The target is tRNA pseudouridine synthase A from Chloroflexota, possibly just one domain of it, and the starting binder is a 116-residue nanobody. Every structure and every effect on binding described here comes from computation, not experiment.

Target sequence: MRNIALLLAYDGTDFIGSQLQNQGRSIQGALEAAWEELTQERRRFTLAGRTDAGVHAHGQVANVRGMTRHPLTTVVRGMNALLPADVRILAAREVDAEFHARYSATRREYRYLLDVEPVALPTLRQLTLHVEGRLDVAAMTVALPLLEGTHDFAAFTVQSPQQKSTVRTIYVAHVSEVELFGRRLIAIDLAANAFLQHMVRVIVGTMLQVGRGRMTAVQLQHVLEGRERKAAGRTAPAHGLTLTAVRYPSTLLCWDDV

Starting nanobody: EVQLQASGGGLVQAGGSLRLSCAASRSNFKYYDAGWYRQAPGKQRELVASIDLIGIKIYPDSVKGRFAISRDNAENTVYLQMNSLKPEDTAVYYCNTGLPGGRDFWGQGTQVTVSS

The predicted pose of the binder on its target:
């Protein structure tokens, strides 16, 4: 029995999310179908983080346990030949039998891209959220770091009966100006031990209220402390969001030795 | 292991230009993020420019408008074009690269000295 970790990238536009469901295209479903065709094994894939319908990834991690004798180079090439064009394997590693893509991870990193030019660029419509009107990026830059640290993020998620805790630790909450194809974009970067359902997208939606002058940094702190979802902003669209990295202790998974 | 070879440093007068290059030894370089950092004596290493696998570029305010990062995936090479150089740009410049979520690999530094 082998345990294989895979580094994944995907365009989430035409997927119903990362998690397998009864109907529709999922990242998990695409991986499992390609794996079965390559190896003749029906295996369940585990993903490090759930991504909503339309959310992209550059650095998602999955693991699969199987009996295949294929070398890892064959797994990468074979899976990529069988996967649809909107999903790719970037690297593969053999990992310890106890490795679990979700539970072994110590950190997830997301980037949300805002297109702040007056006219939207259609070729970026599935990667960015176009924001009409003036956006006070300086105010967002001052406010967003207030979310760093360990807090109860109940205001920034949809609470479910199965959710045990809404306490999370954000390591990085940062606004920056970035450039793509010569075009100015605003990036919102978040890194945490884990994120709650919709958490990043609700944080982004709340930052848009700050950037539009509808919420101050003091009010943001009150939203965080008040723990009520209705006080936070609207959930931002999925297509602006990319899962950029999942990190593990180097003793458990290290991509560097390829 | 990725091996990185940085070159293009030297002595230049203020207002001048230099182009640094960093060649990677691996053919899958196109999936890597890449960046340039600098370190002046007695100071911490700081980001100068980065480019991710889809081409998103980041510059700190100290170099924005003067420096430009680019990559040539066919040559497995990342470049830093440095224009309007100032004495405060004097430092050892390092390139790095890495897969998303992986460790960074660092090249040997190249010295840039800007005379007044």
């Amino acid at each position: 029995m082998r345990n294989i970790a895979l580094l994944l990238a995907y365009d989430g536009t035409d997927f119903i999310g990362s998690q397998l469901q009864n109907q529709g295209r999922s990242i998990q479903g695409a991986l499992e179908a390609a794996w079965e065709e390559l190896t003749q094994e029906r295996r369940r894939f585990t993903l490090a983080g759930r991504t909503d319908a339309g959310v992209h990834a550059h650095g998602q991690v999955a693991n699969v346990r199987g009996m295949t004798r294929h070398p890892l180079t064959t797994v990468v090439r074979g899976m990529n030949a069988l996967l649809p064009a909107d999903v790719r394997i970037l690297a593969a590693r053999e990992v310890d039998a106890e490795f679990h893509a979700r539970y072994s991870a110590t950190r997830r990193e997301y980037r949300y891209l805002l297109d702040v030019e007056p006219v939207a660029l259609p070729t970026l419509r599935q990667l960015t959220l176009h924001v009409e009107g003036r956006l006070d990026v300086a105010a967002m830059t001052v406010a967003l770091p207030l979310l760093e640290g360990t807090h109860d993020f109940a205001a920034f998620t949809v609470q479910s009966p199965q959710q045990k805790s809404t306490v999370r630790t954000i390591y990085v909450a940062h606004v920056s100006e970035v450039e793509l194809f010569g075009r100015r974009l605003i990036a919102i970067d978040l890194a945490a031990n884990a994120f709650l359902q919709h958490m990043v997208r609700v944080i982004v939606g709340t930052m848009l209220q700050v950037g539009r002058g509808r919420m101050t940094a003091v009010q943001l702190q009150h939203v965080l402390e008040g723990r009520e979802r209705k006080a936070a902003g609207r959930t931002a669209p999925a297509h602006g969001l990319t899962l950029t990295a999942v990190r593990y202790p180097s003793t458990l998974l290290c991509w560097d030795d390829v | 292991e990725v091996q990185l070879q940085a070159s293009g440093g030297g002595l230049v007068q203020a207002g001048g230009s230099l182009r640094l290059s960093c060649a990677a030894s691996r053919s899958n370089f196109k999936y890597y993020d890449a960046g340039w950092y600098r370190q002046a004596p007695g100071k911490q290493r700081e980001l100068v420019a980065s480019i991710d696998l889809i081409g998103i570029k980041i510059y700190p305010d100290s170099v924005k408008g003067r420096f430009a990062i680019s990559r040539d995936n066919a040559e497995n090479t990342v470049y830093l074009q440095m224009n309007s150089l100032k004495p405060e740009d004097t430092a050892v410049y390092y390139c790095n690269t890495g897969l998303p979520g992986g460790r960074d690999f660092w090249g040997q530094g190249t010295q840039v000295t800007v005379s007044s």

Residues are numbered sequentially along each chain, not by an antibody scheme. In the binder's CDR2, L53 and I54 rest against target H58, with I54 also reaching target L127. Binder I56 and I58 cover a hydrophobic patch formed by target L113, V178 and L180, and binder K57 pairs its backbone with that of target E179.

In CDR3, L99 meets target L7, P100 meets target H58, and R103 and F105 lie against target D256, the arginine forming a salt bridge. Y31 in CDR1 sits on target L90, and framework K64 makes a salt bridge with target E177. Each design is compared with its parent, the best design so far.

## Design 1: Larger side chains in CDR3

Q: How do L99->Y and G101->Q alter the way the binder recognises the target?

A: Predicted recognition worsens sharply, and the starting design remains the parent. Binder L99 fits against target L7, while G101 grazes target A245 to R247 and W255. With both enlarged, no reliable binding pose emerges. Crowding is plausible, though neither swap is tested alone.

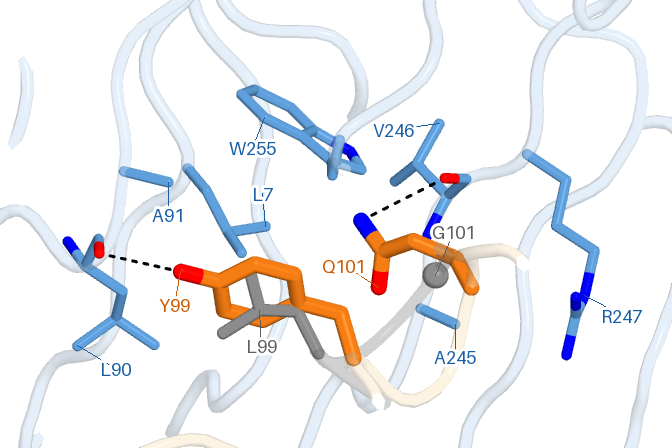
L99->Y and G101->Q near target L7, A245 and W255, with old side chains gray, new ones orange and target residues blue. Throughout, dashed lines are the polar contacts of just the one model drawn; the text follows the consensus of the predictions, so the two can differ.

## Design 2: A bigger ring and an isomer

Q: Which direction does affinity move with Y32->W and I56->L?

A: Upward, in the prediction, and this design becomes the parent. Binder L56 keeps target L113 and V178 but trades L180 for R111. Nearby, binder D52 gains a salt bridge with target R111, and I54 moves from target L127 to L180. Binder L99 adds target W255.

Binder Y32 only brushes target V258, and W32 has no steady partner here. Moving the branch point at position 56 may let CDR2 settle better, but the swaps arrive together.

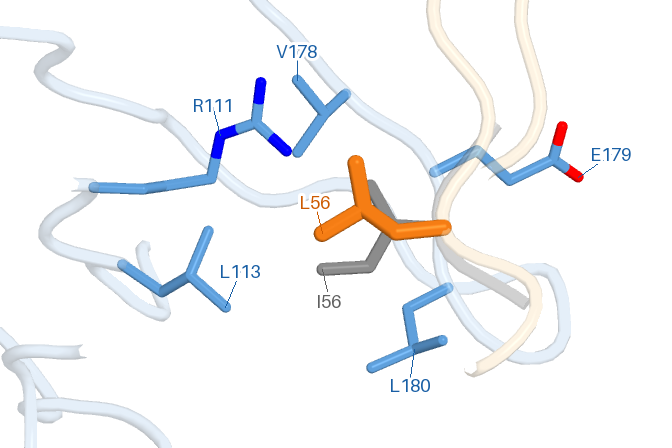
I56->L among target R111, L113, V178 and L180.

## Design 3: Phenylalanine and methionine

Q: Imagine the parent with only L56->F and R103->M changed. How would its affinity compare?

A: Expected affinity is far lower, and neither swap is kept. In the parent, L56 nestles among target R111, L113 and V178, and R103 leans on target C254. The new design cannot be placed with confidence. The ring may be too bulky, or the positive charge may be missed beside the target's acidic tail.

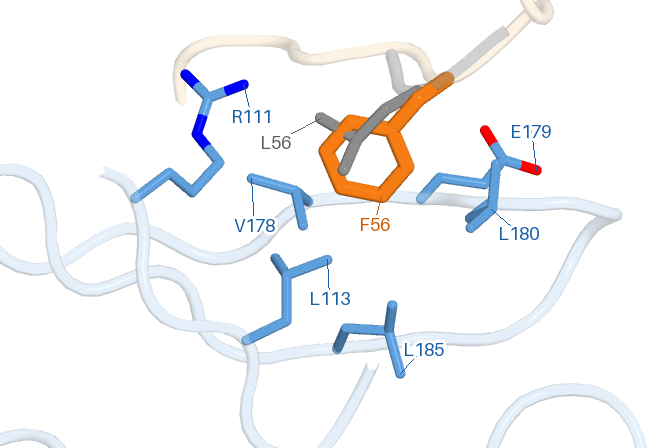
L56->F laid onto the parent's pose, beside target R111, L113 and V178.

## Design 4: Polar swaps in CDR2

Q: What do D52->E and L56->Q do to recognition?

A: Modelled recognition worsens greatly, so the parent stands. No dependable pose remains to inspect. Glutamate keeps the charge but may overshoot the salt bridge to target R111, while glutamine would bring a polar amide against hydrophobic target L113 and V178.

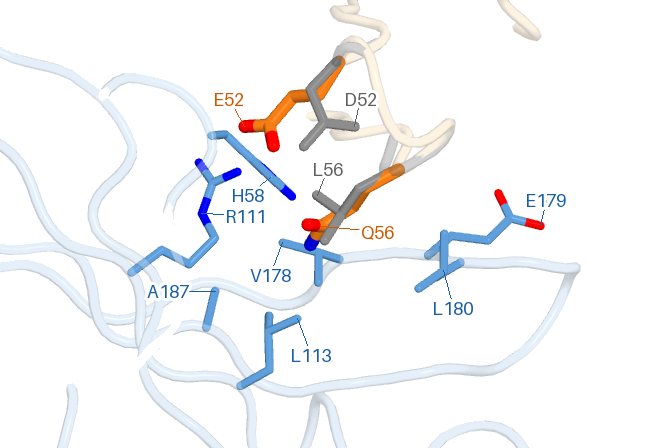
D52->E and L56->Q laid onto the parent's pose, near target R111, L113 and V178.

## Design 5: Positions 27 and 101

Q: Which way does affinity go with S27->E and G101->Q?

A: Downward, as computed, and both swaps are dropped. Binder position 27 has no steady contact before or after. Q101 engages more than the glycine does, hydrogen-bonding to the backbones of target G59 and V246 and pressing against both and A245.

These contacts do not explain the loss. Burying an amide or giving up glycine's flexibility may cost more than the new bonds return.

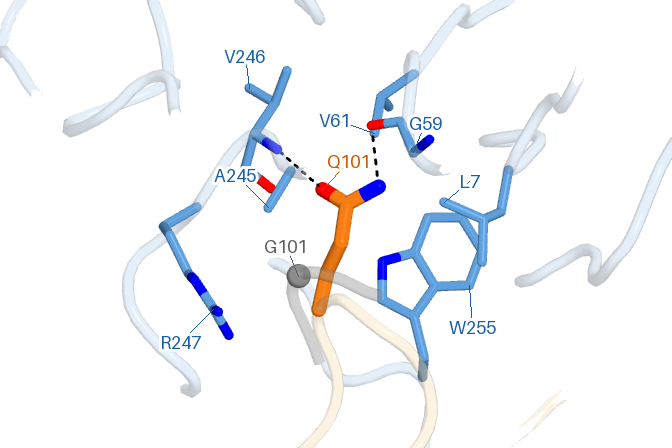
G101->Q beside target G59, A245 and V246.

## Design 6: Positions 27 and 52

Q: Suppose the binder differs from the parent only by S27->Y and D52->Q. How does its affinity compare?

A: It is predicted to be much lower, and the parent stays. Binder S27 has no steady partner to lose, but neutral glutamine cannot replace the salt bridge from D52 to target R111. That is a likely cause, although the new pose is too uncertain to confirm it.

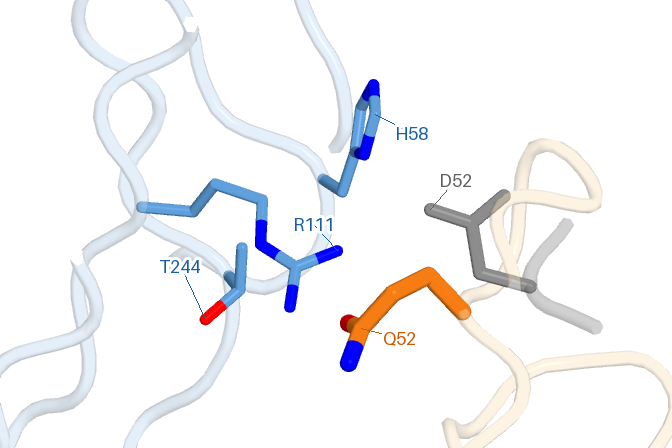
D52->Q near target H58, R111 and T244.

## Design 7: Two swaps in CDR1

Q: How do R26->I and Y31->N alter recognition?

A: Predicted recognition improves, making this the new parent. Binder I26 skims target D257 just as the arginine does, and N31 takes the tyrosine's place against target L90, so that contact needs no aromatic ring. Over in CDR2, K57 now also packs against target E179. A subtle reseating may be responsible, but the local contacts single out neither swap.

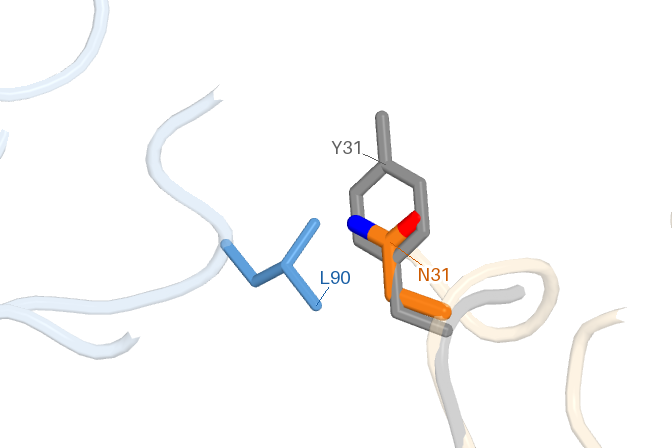
Y31->N beside target L90.

## Design 8: Revisiting positions 26 and 56

Q: In which direction do I26->R and L56->I move affinity?

A: Steeply downward in the prediction, so the parent is unchanged. Binder R26 merely brushes target V258 in place of D257. I56 gives up target R111 and returns to L180, while binder I54 loses its hold on that same leucine. This suggests that the side chain at 56 also governs how its neighbour fits.

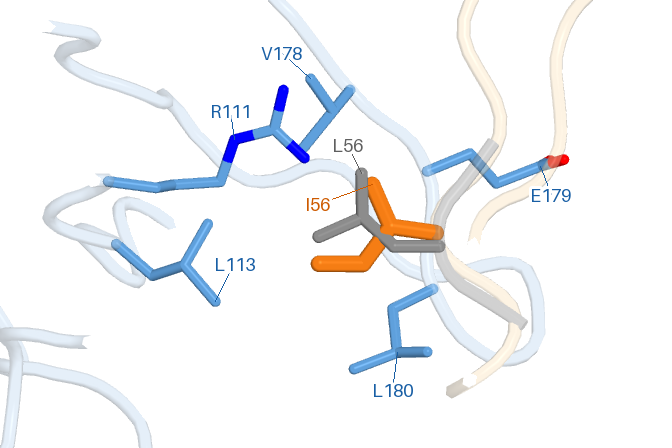
L56->I among target R111, L113, V178 and L180.

## Design 9: Valine and proline

Q: Picture the parent with L53->V and R103->P. How would its affinity compare?

A: Computed affinity is far lower, and the swaps are discarded. In the parent, L53 touches target H58, while R103 lies on target C254 and forms a salt bridge with D256. Valine has less reach, and proline removes the charge and constrains the backbone. Either could explain why no convincing pose appears.

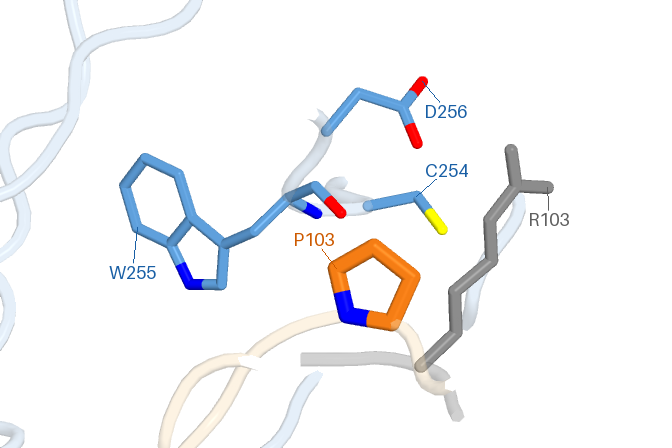
R103->P laid onto the parent's pose, by target C254, W255 and D256.

## Design 10: Shorter side chains in CDR3

Q: How does recognition respond to L99->V and R103->H?

A: It worsens greatly in the model, and the parent stays. The binder's placement becomes uncertain. Valine may not span target L7 and W255 as leucine does, and histidine, shorter and mostly neutral, is probably a poor substitute in the salt bridge to target D256.

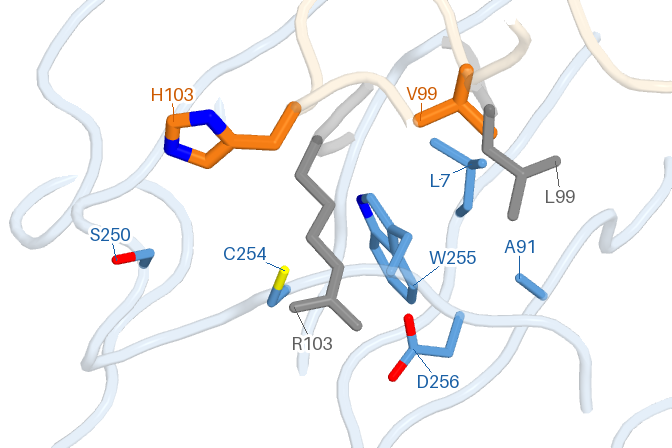
L99->V and R103->H laid onto the parent's pose, near target L7, W255 and D256.

## Design 11: Positions 56 and 102

Q: Where does affinity head with L56->I and G102->S?

A: Predicted affinity heads far downward, and neither swap carries forward. Binder G102 makes a backbone hydrogen bond to target R247, which S102 hardly reaches. I56 again exchanges target R111 for L180. The pose shifts, and binder I54 and K57 lose their packing against target L180 and E179 respectively. Both loops appear disturbed.

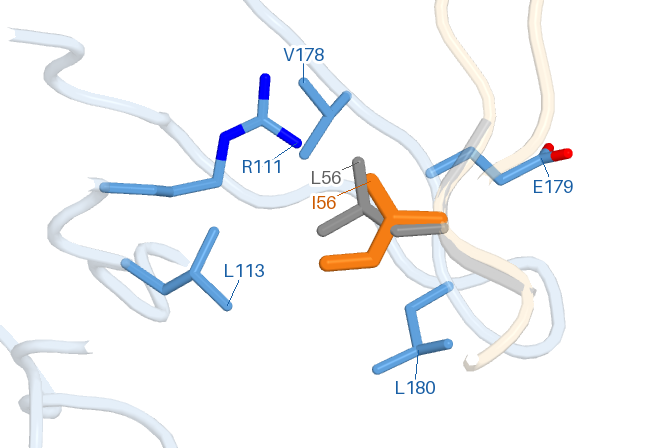
L56->I beside target R111, E179 and L180.

## Design 12: Positions 28 and 105

Q: Imagine a version with just N28->P and F105->L. How would its affinity compare with the parent's?

A: Expected affinity is much lower, so the parent remains. Binder N28 only grazes target D257, and F105 only grazes target W255 and D256. Such light contacts do not explain the absence of a trustworthy pose. Perhaps these residues support the shapes of the binder's own loops.

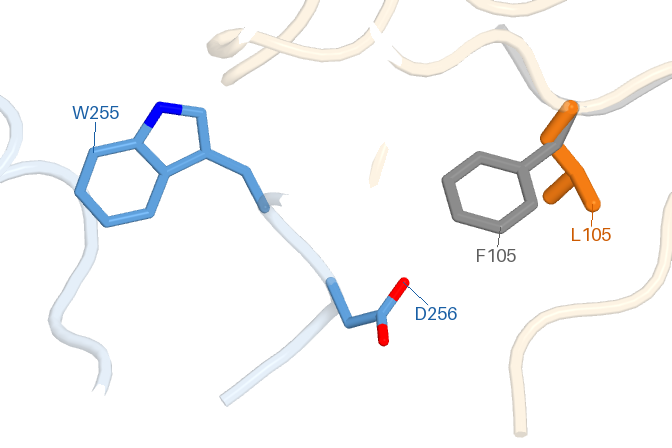
F105->L laid onto the parent's pose, by target W255 and D256.

## Design 13: Around target H58

Q: How do L53->G and P100->L change recognition?

A: Computed recognition worsens severely, and both are dropped. Binder L53 and P100 each rest on target H58, approaching from different loops. One swap deletes a side chain and the other replaces a rigid ring with a bulkier, flexible group. No clear pose survives, plausibly because this shared packing is undone.

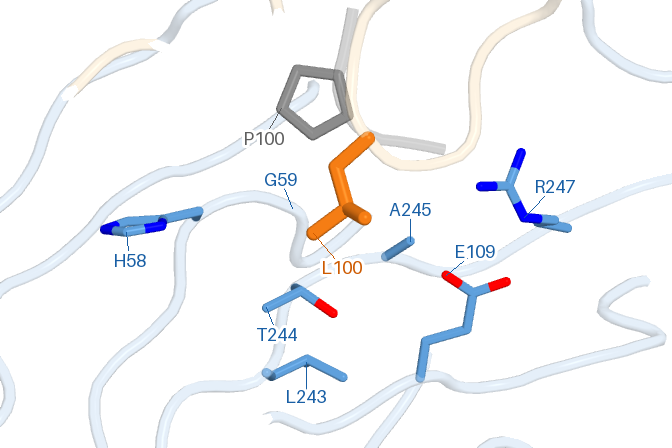
P100->L laid onto the parent's pose, near target H58, G59 and T244.

## Design 14: Hydroxyl groups in CDR3

Q: Which way do P100->S and R103->Y send affinity?

A: Far downward, by prediction, leaving the parent in place. The model finds no settled arrangement. Serine may loosen the loop where proline meets target H58, and tyrosine cannot reproduce arginine's charge pairing with target D256.

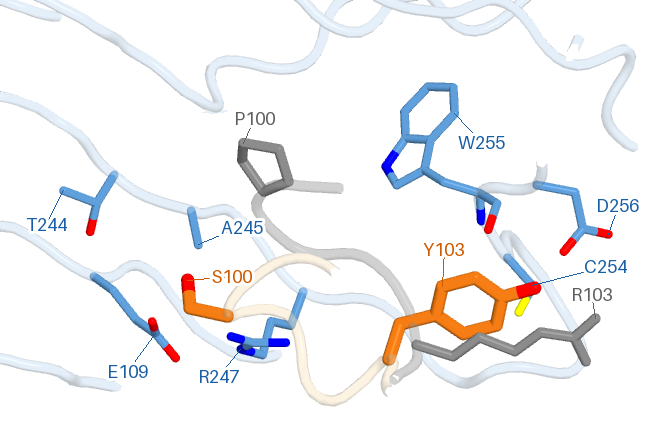
P100->S and R103->Y laid onto the parent's pose, near target T244, C254 and D256.

## Design 15: Revisiting positions 32 and 56

Q: Suppose only W32->Y and L56->I separate a design from the parent. How does its affinity compare?

A: Modelled affinity is lower, and the parent is retained. In this parent, W32 lies against target D256 and D257, whereas the smaller Y32 finds no lasting contact. I56 once more leaves target R111, and binder I54 loses target L180. Both losses may contribute.

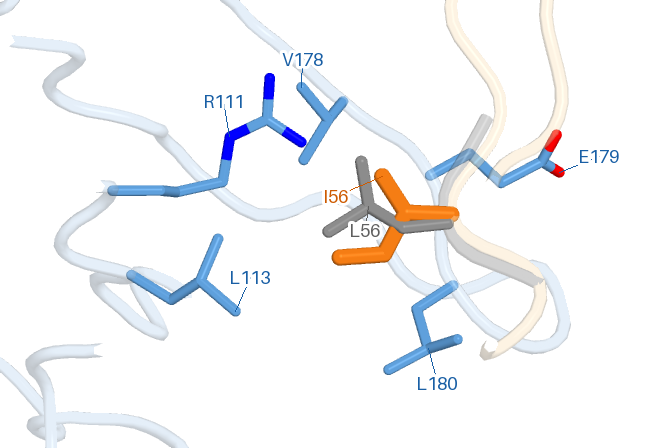
L56->I next to target R111, V178 and L180.

## Design 16: Threonine and histidine in CDR2

Q: What happens to recognition with I54->T and K57->H?

A: It is predicted to worsen greatly, so neither swap is kept. Threonine offers less hydrophobic surface where binder I54 meets target H58 and L180. Histidine could in principle keep K57's backbone bond to target E179, but may pack against it differently. Without a credible pose, both reasons are tentative.

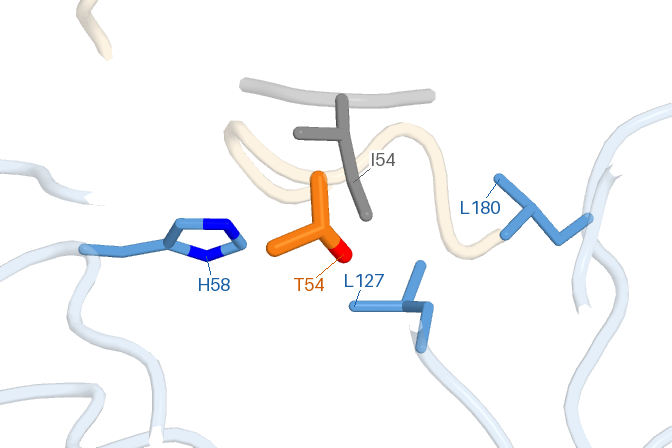
I54->T laid onto the parent's pose, among target H58, L127 and L180.

## Design 17: Alanine and valine

Q: Which direction does affinity take with I58->A and P100->V?

A: Sharply downward, as computed, and the parent holds. The binder has no well-defined placement. Alanine probably falls short of target V178, which I58 reaches, and valine lacks the ring that may position CDR3 against target H58.

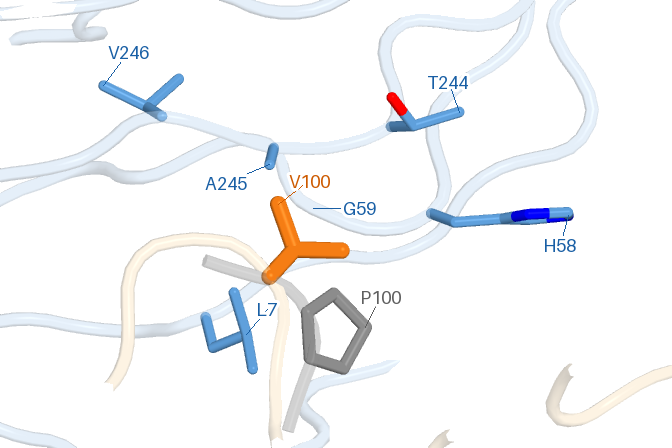
P100->V laid onto the parent's pose, near target L7, H58 and A245.

## What this target wants

The best overall is design 7, which carries R26->I, Y31->N, Y32->W and I56->L. It is predicted to bind far better than the start, with a confidently modelled interface.

Final nanobody: EVQLQASGGGLVQAGGSLRLSCAASISNFKNWDAGWYRQAPGKQRELVASIDLIGLKIYPDSVKGRFAISRDNAENTVYLQMNSLKPEDTAVYYCNTGLPGGRDFWGQGTQVTVSS

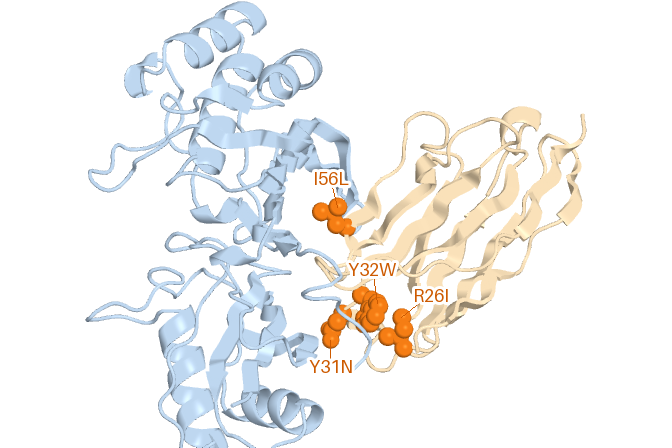
The final complex, with the target pale blue, the binder pale orange and the side chains that differ from the start as orange spheres.

In CDR2, the predictions favor aliphatic side chains: L53 and I54 around target H58, I54 on target L180, and L56 and I58 on the target's L113 and V178 patch. Shape appears to matter, since every design restoring isoleucine at 56 fares worse, though always alongside another swap. Polar links border this patch, joining binder D52 to target R111, K64 to target E177, and the K57 backbone to target E179.

In CDR3, they favor leucine at 99 against target L7 and W255, proline at 100 against target H58, glycines at 101 and 102, and arginine at 103 for target D256. In CDR1, N31 suffices against target L90, while W32 packs on the target's acidic tail and S27 hydrogen-bonds to its D257.

Because all swaps come in pairs, these preferences remain inferences. The predictions argue against removing the charges at binder 52 and 103, shrinking the hydrophobic contacts or making them polar, and replacing the proline and glycines of CDR3, even when a larger side chain adds contacts.